# Mutating a nanobody against a Roadblock/LAMTOR2 domain

The target was a Roadblock/LAMTOR2 domain-containing protein from Allacma fusca.

Target sequence: MQADDIDDTVKRIAGHRGVLGVIIAARDGMPIKTTMDNTSTVLYVGTAIALFERSQSLVRDVDPSNALQFMRIRTAKYELMVSVEEEYIVVAVQNTKFTE

Starting nanobody, numbered sequentially: QVQLVESGGGSVQAGGSLRLSCAASGQTDSLAAFGWFRQAPGKEREGVAALFRVGGSTYYADSVKGRFTVSLDNAKNTVYLQMNSLKPEDTALYYCAAKKPSYGTTDPFGDFEYWGQGTQVTVSA

In silico complex, binder last:
């Protein structure tokens, strides 16, 4: 994925109604592009990676030929979305008032 | 369209307090951050306080740390600046600002898109 493709992806996702933040990070956790402040970026990427790793283990324990691609977590304040690509992790935060 | 309307400015003696309000209206559903800026006559506009909606992180200019507090009432789409221990050098036109999610800067005061008309704060010795 080239840098121009990453920029376009961030702009497209951030343009969706209710999206409050978008982060694209490398699989090792290094943020590549973020619309959020540094403190929140580090926290959300680290949390997303930890959850992905544990969820991927669950998916593969049940079916070793399967792979986790996407997670959606609704909280009282926001909906957190984690999409896992071959080389990248995309984390988005969306206001819950606009997901219904 | 996003509209920002400041209120709460006025005159106060040094050591006093004021609370500024900024009501946001229009398409506010994807505003990611809010900020307060100020401009004294003949000076460049400077960032005072910023608040990011996700995570609730706040940032302050060194000159106001410990004296000013920014907060957000999500239900009212209203951001506040509580200004305590005011000094004559705080005299300025105070602007409310907001931005949608954006990237490309580490500066918490960068890339603000929407601006109010400002409210005057005057602090006399």
């Amino acid at each position: 994925m080239q840098a121009d493709d990453i920029d376009d992806t961030v702009k497209r996702i951030a343009g969706h109604r209710g999206v409050l933040g978008v982060i694209i990070a490398a699989r090792d956790g290094m943020p590549i592009k973020t619309t959020m402040d540094n403190t929140s970026t580090v926290l959300y990427v680290g949390t997303a990676i930890a959850l992905f790793e544990r969820s991927q283990s669950l998916v593969r324990d049940v079916d070793p030929s399967n792979a986790l691609q996407f997670m959606r977590i609704r909280t009282a304040k926001y909906e957190l979305m984690v999409s896992v690509e071959e080389e990248y992790i995309v984390v988005a935060v969306q206001n819950t008032k606009f997901t219904e | 369209q996003v509209q920002l309307v400041e209120s709460g400015g006025g005159s106060v003696q040094a050591g006093g307090s004021l609370r500024l309000s900024c009501a946001a209206s229009g398409q506010t559903d994807s505003l990611a951050a809010f900020g307060w800026f100020r401009q004294a006559p003949g000076k460049e506009r400077e960032g005072v306080a910023a608040l990011f909606r996700v995570g609730g992180s706040t940032y302050y200019a060194d000159s106001v740390k410990g004296r000013f507090t920014v907060s957000l009432d999500n239900a009212k789409n209203t951001v506040y600046l509580q200004m305590n221990s005011l000094k004559p050098e705080d005299t300025a036109l105070y602007y409310c600002a907001a931005k949608k999610p954006s990237y490309g800067t580490t500066d918490p005061f960068g890339d603000f898109e929407y601006w109010g008309q400002g409210t005057q704060v005057t602090v006399s010795a």

All structures and binding effects described here were predicted computationally, and none was measured in an experiment.

## Trial 1: L31I

L31I, in CDR1, was predicted to be deleterious relative to the starting design, which remained the reference. Leucine had only grazed target L20, yet with isoleucine the nanobody could not be placed confidently. So light a contact did not explain the loss.

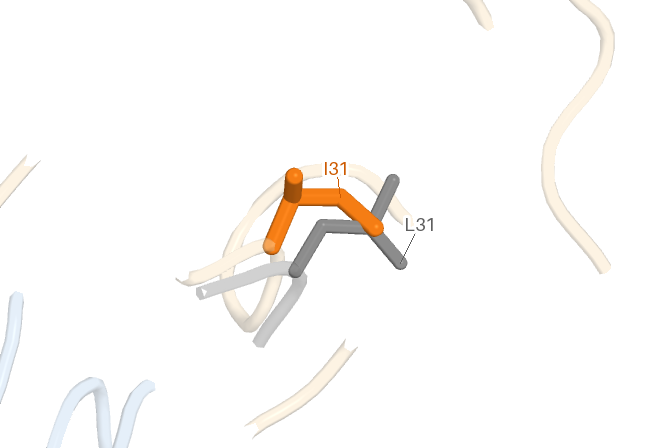
L31I, with the old side chain in gray and the new in orange; target residues, blue in other close-ups, are too distant to appear. These views use one predicted model apiece and draw its polar contacts as dashes; the discussion ignores those that don't recur across predictions.

## Trial 2: S102Y

The CDR3 mutation S102Y was predicted to be neutral and was not kept. Serine and tyrosine both brushed target T34 and T35, so the ring apparently found no useful packing.

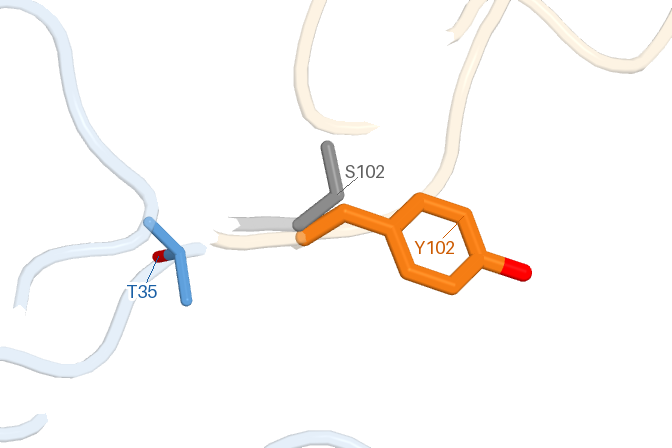
S102Y beside target T35.

## Trial 3: G55N

A strongly deleterious effect was predicted for G55N in CDR2. Glycine had lightly touched target S40 and Y44, whereas asparagine left no reliable binding pose. The site may lack room for a side chain, or need a backbone shape that glycine adopts most easily.

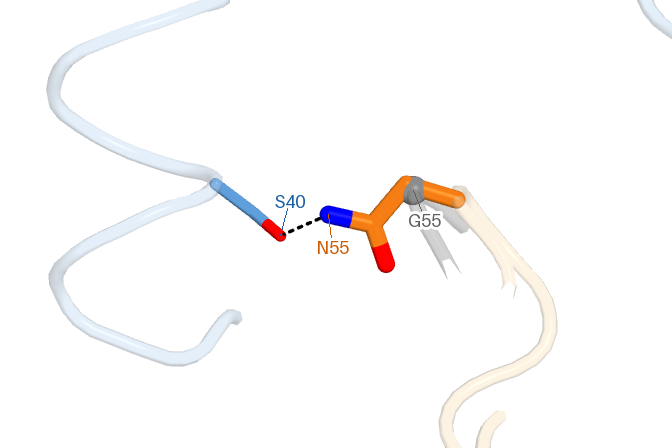
G55N near target S40.

## Trial 4: V54E

V54E, also in CDR2, was predicted to be strongly deleterious. Valine had nestled against target L20, M36, Y44 and V93, with its backbone hydrogen-bonded to target S40. The glutamate variant gave no dependable complex, probably because burying a charge in this hydrophobic patch was costly.

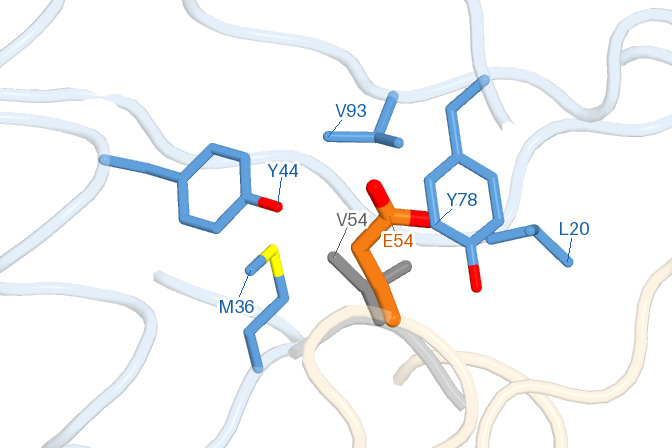
V54E laid onto the reference pose, among target L20, M36, Y44, Y78 and V93.

## Trial 5: Y59E

The prediction for Y59E in CDR2 was deleterious. Tyrosine had both rested against target D37 and hydrogen-bonded to it, while the mutant's placement was uncertain. Glutamate normally cannot donate that bond and would be expected to repel the aspartate.

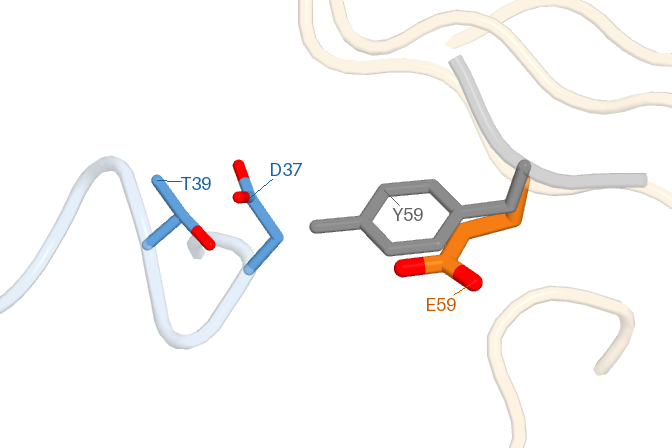
Y59E with target D37 and T39.

## Trial 6: S57N

S57N in CDR2 was predicted to be beneficial, and this variant became the reference. Serine had hydrogen-bonded to target D37. Asparagine kept that bond, also bonded to target S40 and lay against target T39. Its longer side chain, with an amide that both donates and accepts hydrogen bonds, seemed better able to span this polar patch at the start of a target helix.

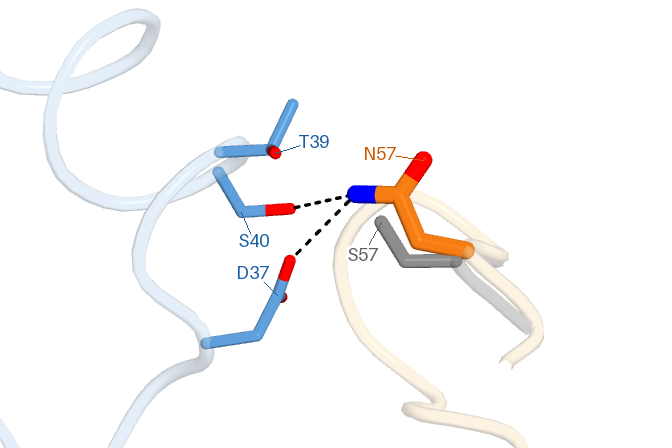
S57N with target D37, T39 and S40.

## Trial 7: L31R

In CDR1, L31R was predicted to be strongly deleterious. Leucine's marginal contact with target L20 gave way to a complex that could not be modelled with confidence. Since isoleucine had also been unfavorable, leucine's particular shape may have supported the nanobody's own loop.

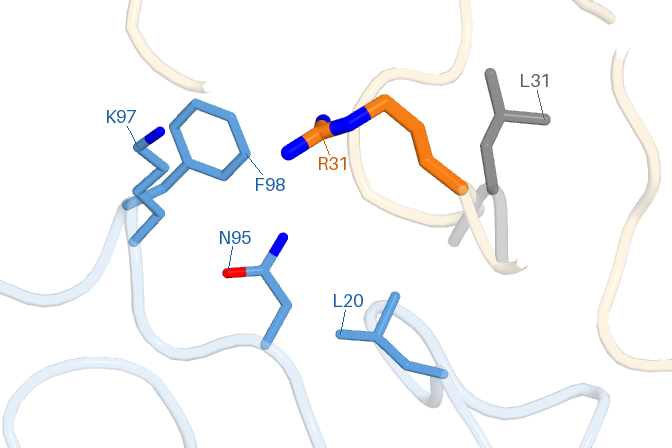
L31R laid onto the reference pose, with target L20, N95, K97 and F98.

## Trial 8: S102T

S102T in CDR3 came out neutral in the prediction, leaving the reference unchanged. Threonine skimmed target T34 and T35 as serine had, and its extra methyl group gained no evident contact.

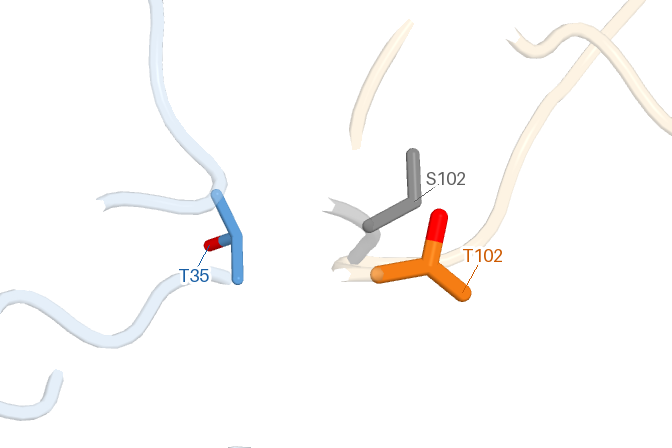
S102T beside target T35.

## Trial 9: Y59P

The CDR2 mutation Y59P was predicted to be strongly deleterious. It removed the tyrosine that had packed and bonded with target D37, and no trustworthy pose emerged. Proline, which restricts the backbone and lacks an amide hydrogen, may also have distorted the local fold.

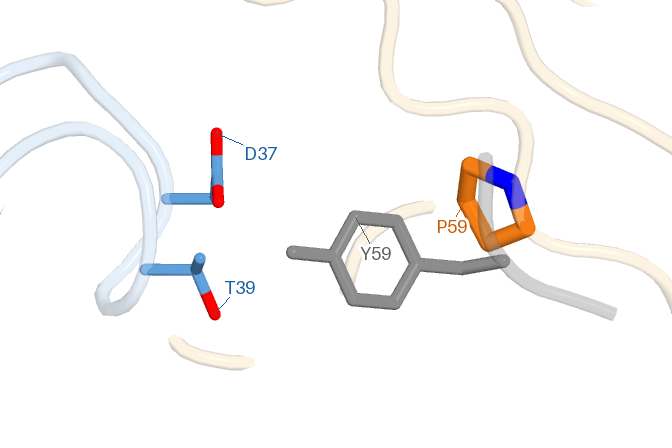
Y59P with target D37 and T39.

## Trial 10: Y59S

For Y59S, the predicted effect was strongly deleterious. Serine made no lasting target contact, presumably because its hydroxyl could not reach target D37 as tyrosine's had. New packing of nanobody A32 against target L20, and of nanobody F52 against target M36, did not compensate. Together, the substitutions at this position suggested a need for tyrosine's combination of ring, reach and hydrogen-bond donor.

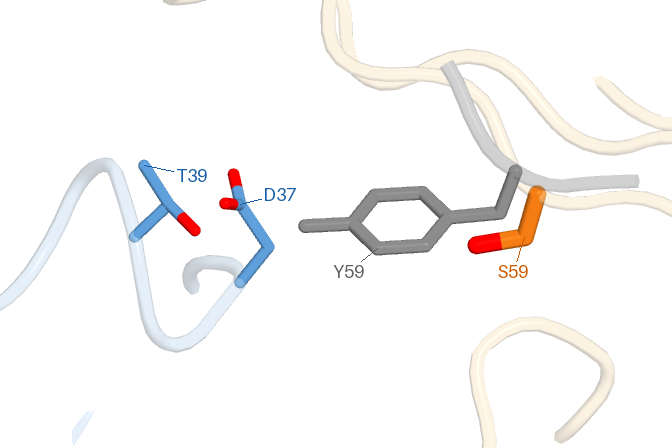
Y59S with target D37 and T39.

## Trial 11: R53L

R53L in CDR2 was predicted to be deleterious. Arginine had leaned on target L20, but leucine held no consistent contact with the target. Arginine's long, flexible chain probably supplied the reach, so a more hydrophobic residue did not make a better partner for the target leucine.

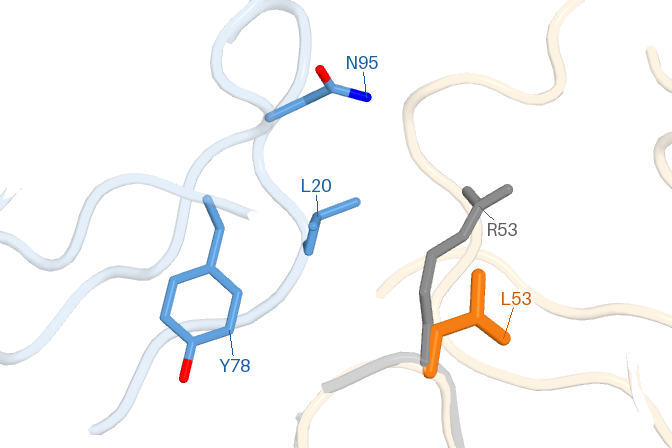
R53L with target L20, Y78 and N95.

## Trial 12: Y103I

A beneficial effect was predicted for Y103I in CDR3, which joined S57N in the reference. Tyrosine had contacted target D7, V10, K11, K33 and T35, whereas isoleucine settled against just the helical residues D7 and V10. The compact aliphatic side chain may have fitted that helix more comfortably, although the contacts alone did not explain the gain.

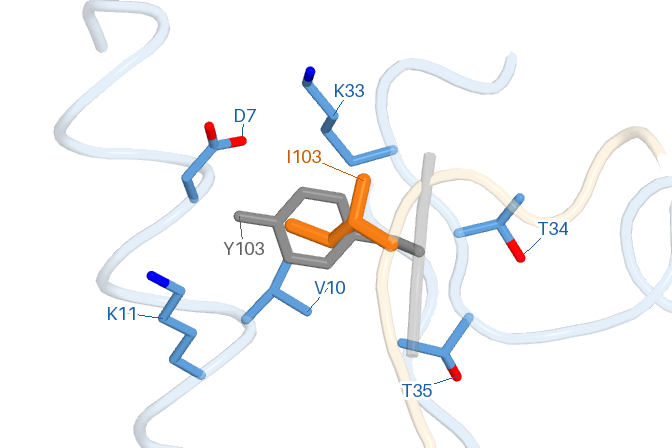
Y103I among target D7, V10, K11, K33, T34 and T35.

## Trial 13: T106G

T106G in CDR3 was predicted to be beneficial and was carried into the reference. Threonine had made no persistent target contact. Glycine lightly touched target N38, and nanobody I103 gained packing against target K33. The benefit may therefore have been indirect, with a smaller, more flexible residue letting the loop settle.

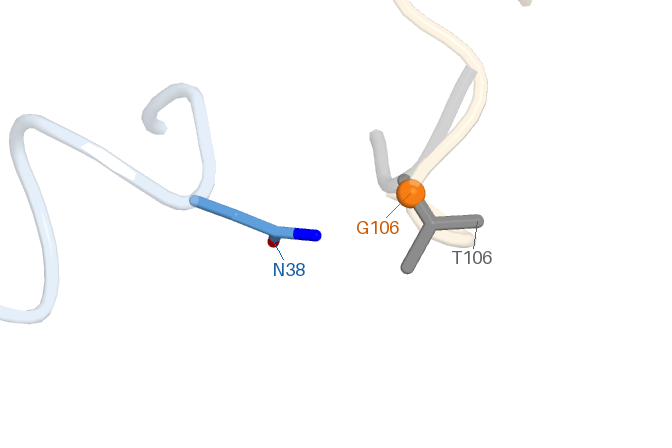
T106G near target N38.

## Trial 14: S102K

S102K was predicted to be neutral, so serine stayed at this CDR3 position. Lysine made the same glancing contacts with target T34 and T35, and its charge found no apparent partner.

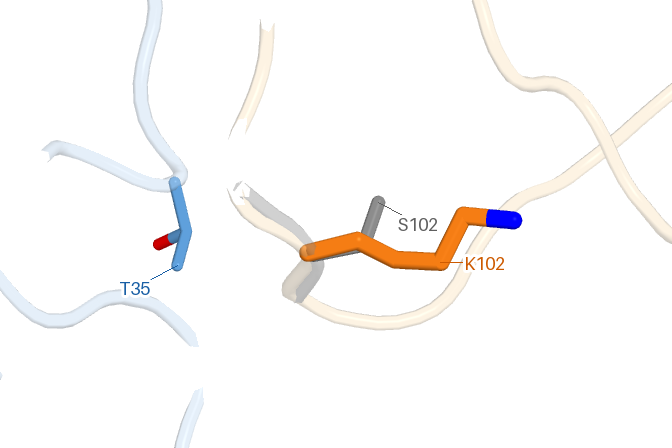
S102K beside target T35.

## Trial 15: P101V

The prediction for P101V in CDR3 was strongly deleterious. Valine retained proline's packing against target L20 and T35 and added target A14, while nanobody N57 regained a lapsed contact with target T39. These contacts did not account for the loss. Proline's rigid ring may have held the loop in a shape suited to the target.

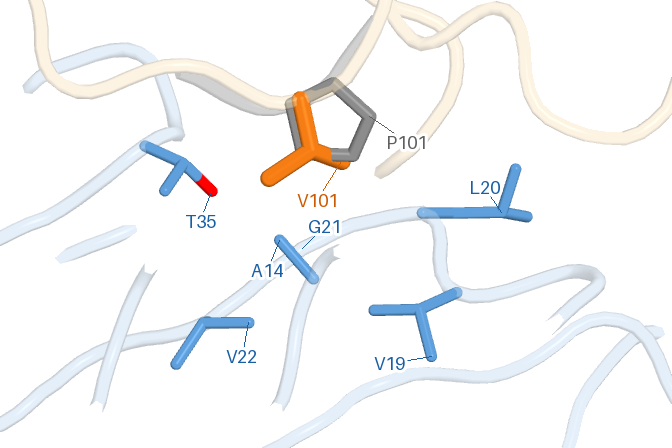
P101V among target A14, V19, L20, G21, V22 and T35.

## Trial 16: S102Y

On the reference carrying S57N, Y103I and T106G, S102Y was predicted to be deleterious. Tyrosine, like serine, only grazed target T34 and T35, so the contacts offered no explanation. The same mutation had been neutral in the starting design, suggesting that the altered CDR3 accommodated a bulky ring less easily.

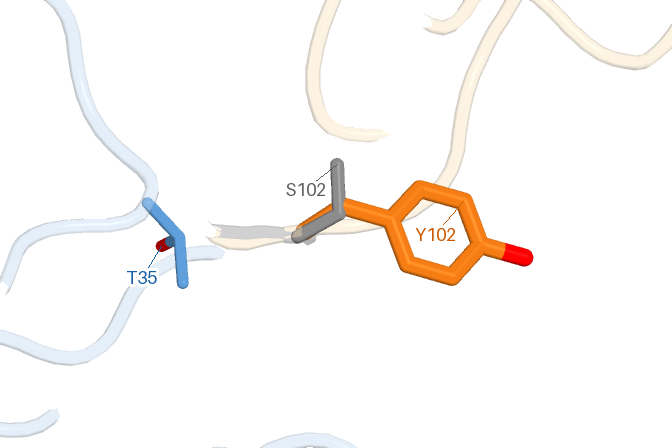
S102Y with target T35.

## Trial 17: D29N

In CDR1, D29N had a neutral predicted effect and was not adopted. Both residues lay against target F98, and asparagine added a hydrogen bond from its backbone to target N95. The starting design's salt bridge between nanobody D29 and target R17 was already absent from the reference, which may explain why the charge was dispensable.

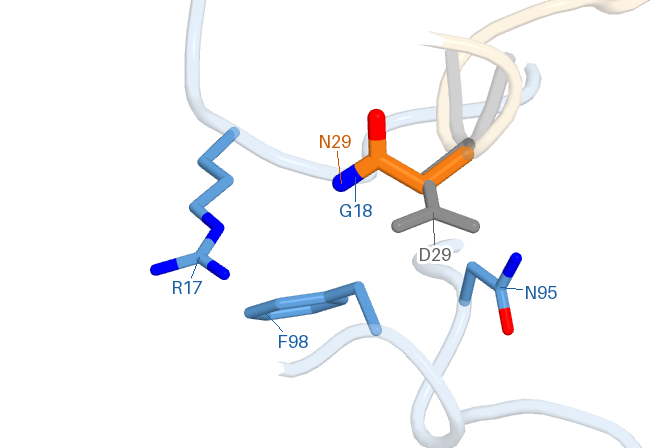
D29N with target R17, G18, N95 and F98.

## Trial 18: G104E

G104E in CDR3 was predicted to be neutral, and glycine was retained. The main-chain hydrogen bond to the backbone of target T34 survived, and glutamate added packing against target T35 and M36. The cost of partly shielding its charge from water may have offset that packing.

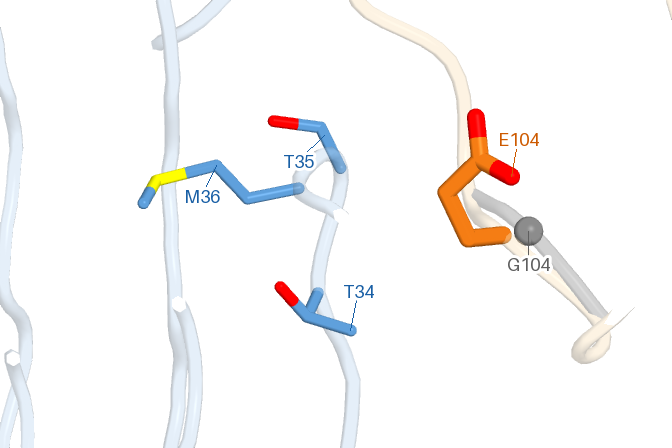
G104E alongside target T34, T35 and M36.

## Trial 19: F52Y

A neutral effect was predicted for F52Y in CDR2, and the reference stood. Either ring rested against target D37, and the added hydroxyl found no bonding partner on the target. Contact between nanobody N57 and target T39 reappeared without evident benefit.

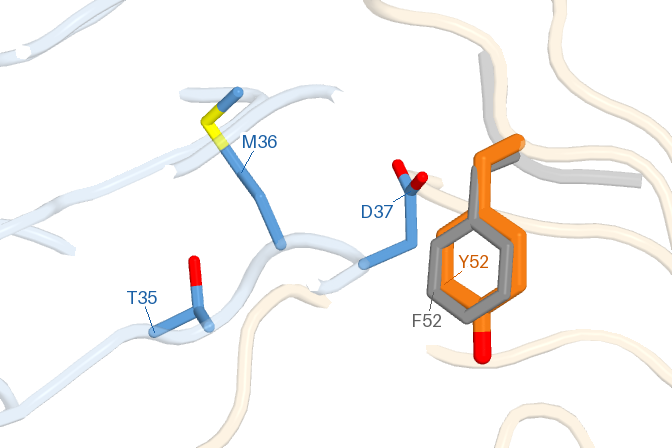
F52Y with target T35, M36 and D37.

## The resulting design

The best design combined S57N, Y103I and T106G. Together they were predicted to be strongly beneficial relative to the start, and the interface was modelled with confidence.

Final sequence: QVQLVESGGGSVQAGGSLRLSCAASGQTDSLAAFGWFRQAPGKEREGVAALFRVGGNTYYADSVKGRFTVSLDNAKNTVYLQMNSLKPEDTALYYCAAKKPSIGTGDPFGDFEYWGQGTQVTVSA

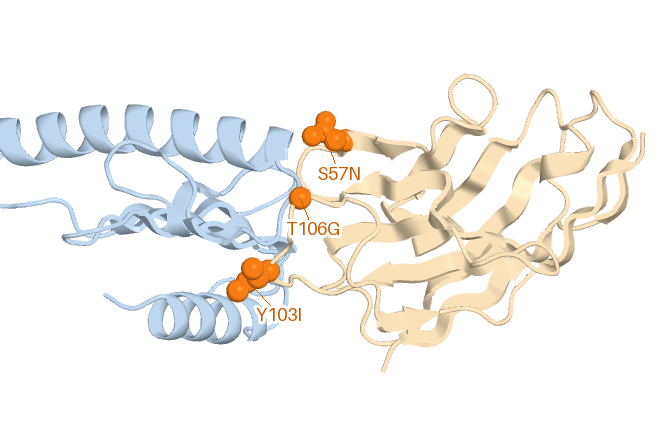
The whole final complex, with the target in pale blue, the nanobody in pale orange and the side chains that differ from the start as orange spheres.

## What this target wants from a binder

The predictions favored a CDR2 that paired hydrophobic packing with polar contacts. Nanobody V54 sat in the patch formed by target L20, M36, Y44 and V93, while the long side chain of nanobody R53 also reached L20. Around target D37 and S40, the preferred nanobody residues were an asparagine at 57, a tyrosine at 59 and either phenylalanine or tyrosine at 52.

In CDR3, the predictions favored proline at 101 against target L20 and T35, a compact hydrophobic isoleucine at 103 against target D7, V10 and K33, and glycine at 106. Nanobody position 104 bonded to target T34 through its backbone and tolerated glutamate. Position 102 accepted serine, threonine or lysine. In CDR1, S30 bonded to the backbone of target G18, and position 29 met target F98 without needing a charge.

The changes to avoid in the nanobody, by these predictions, were glutamate at 54, replacing Y59 with glutamate, proline or serine, shortening R53 to leucine, exchanging P101 for valine, and placing tyrosine at 102 in the revised CDR3. Nanobody L31 and G55 were also best left alone, even though they scarcely touched the target.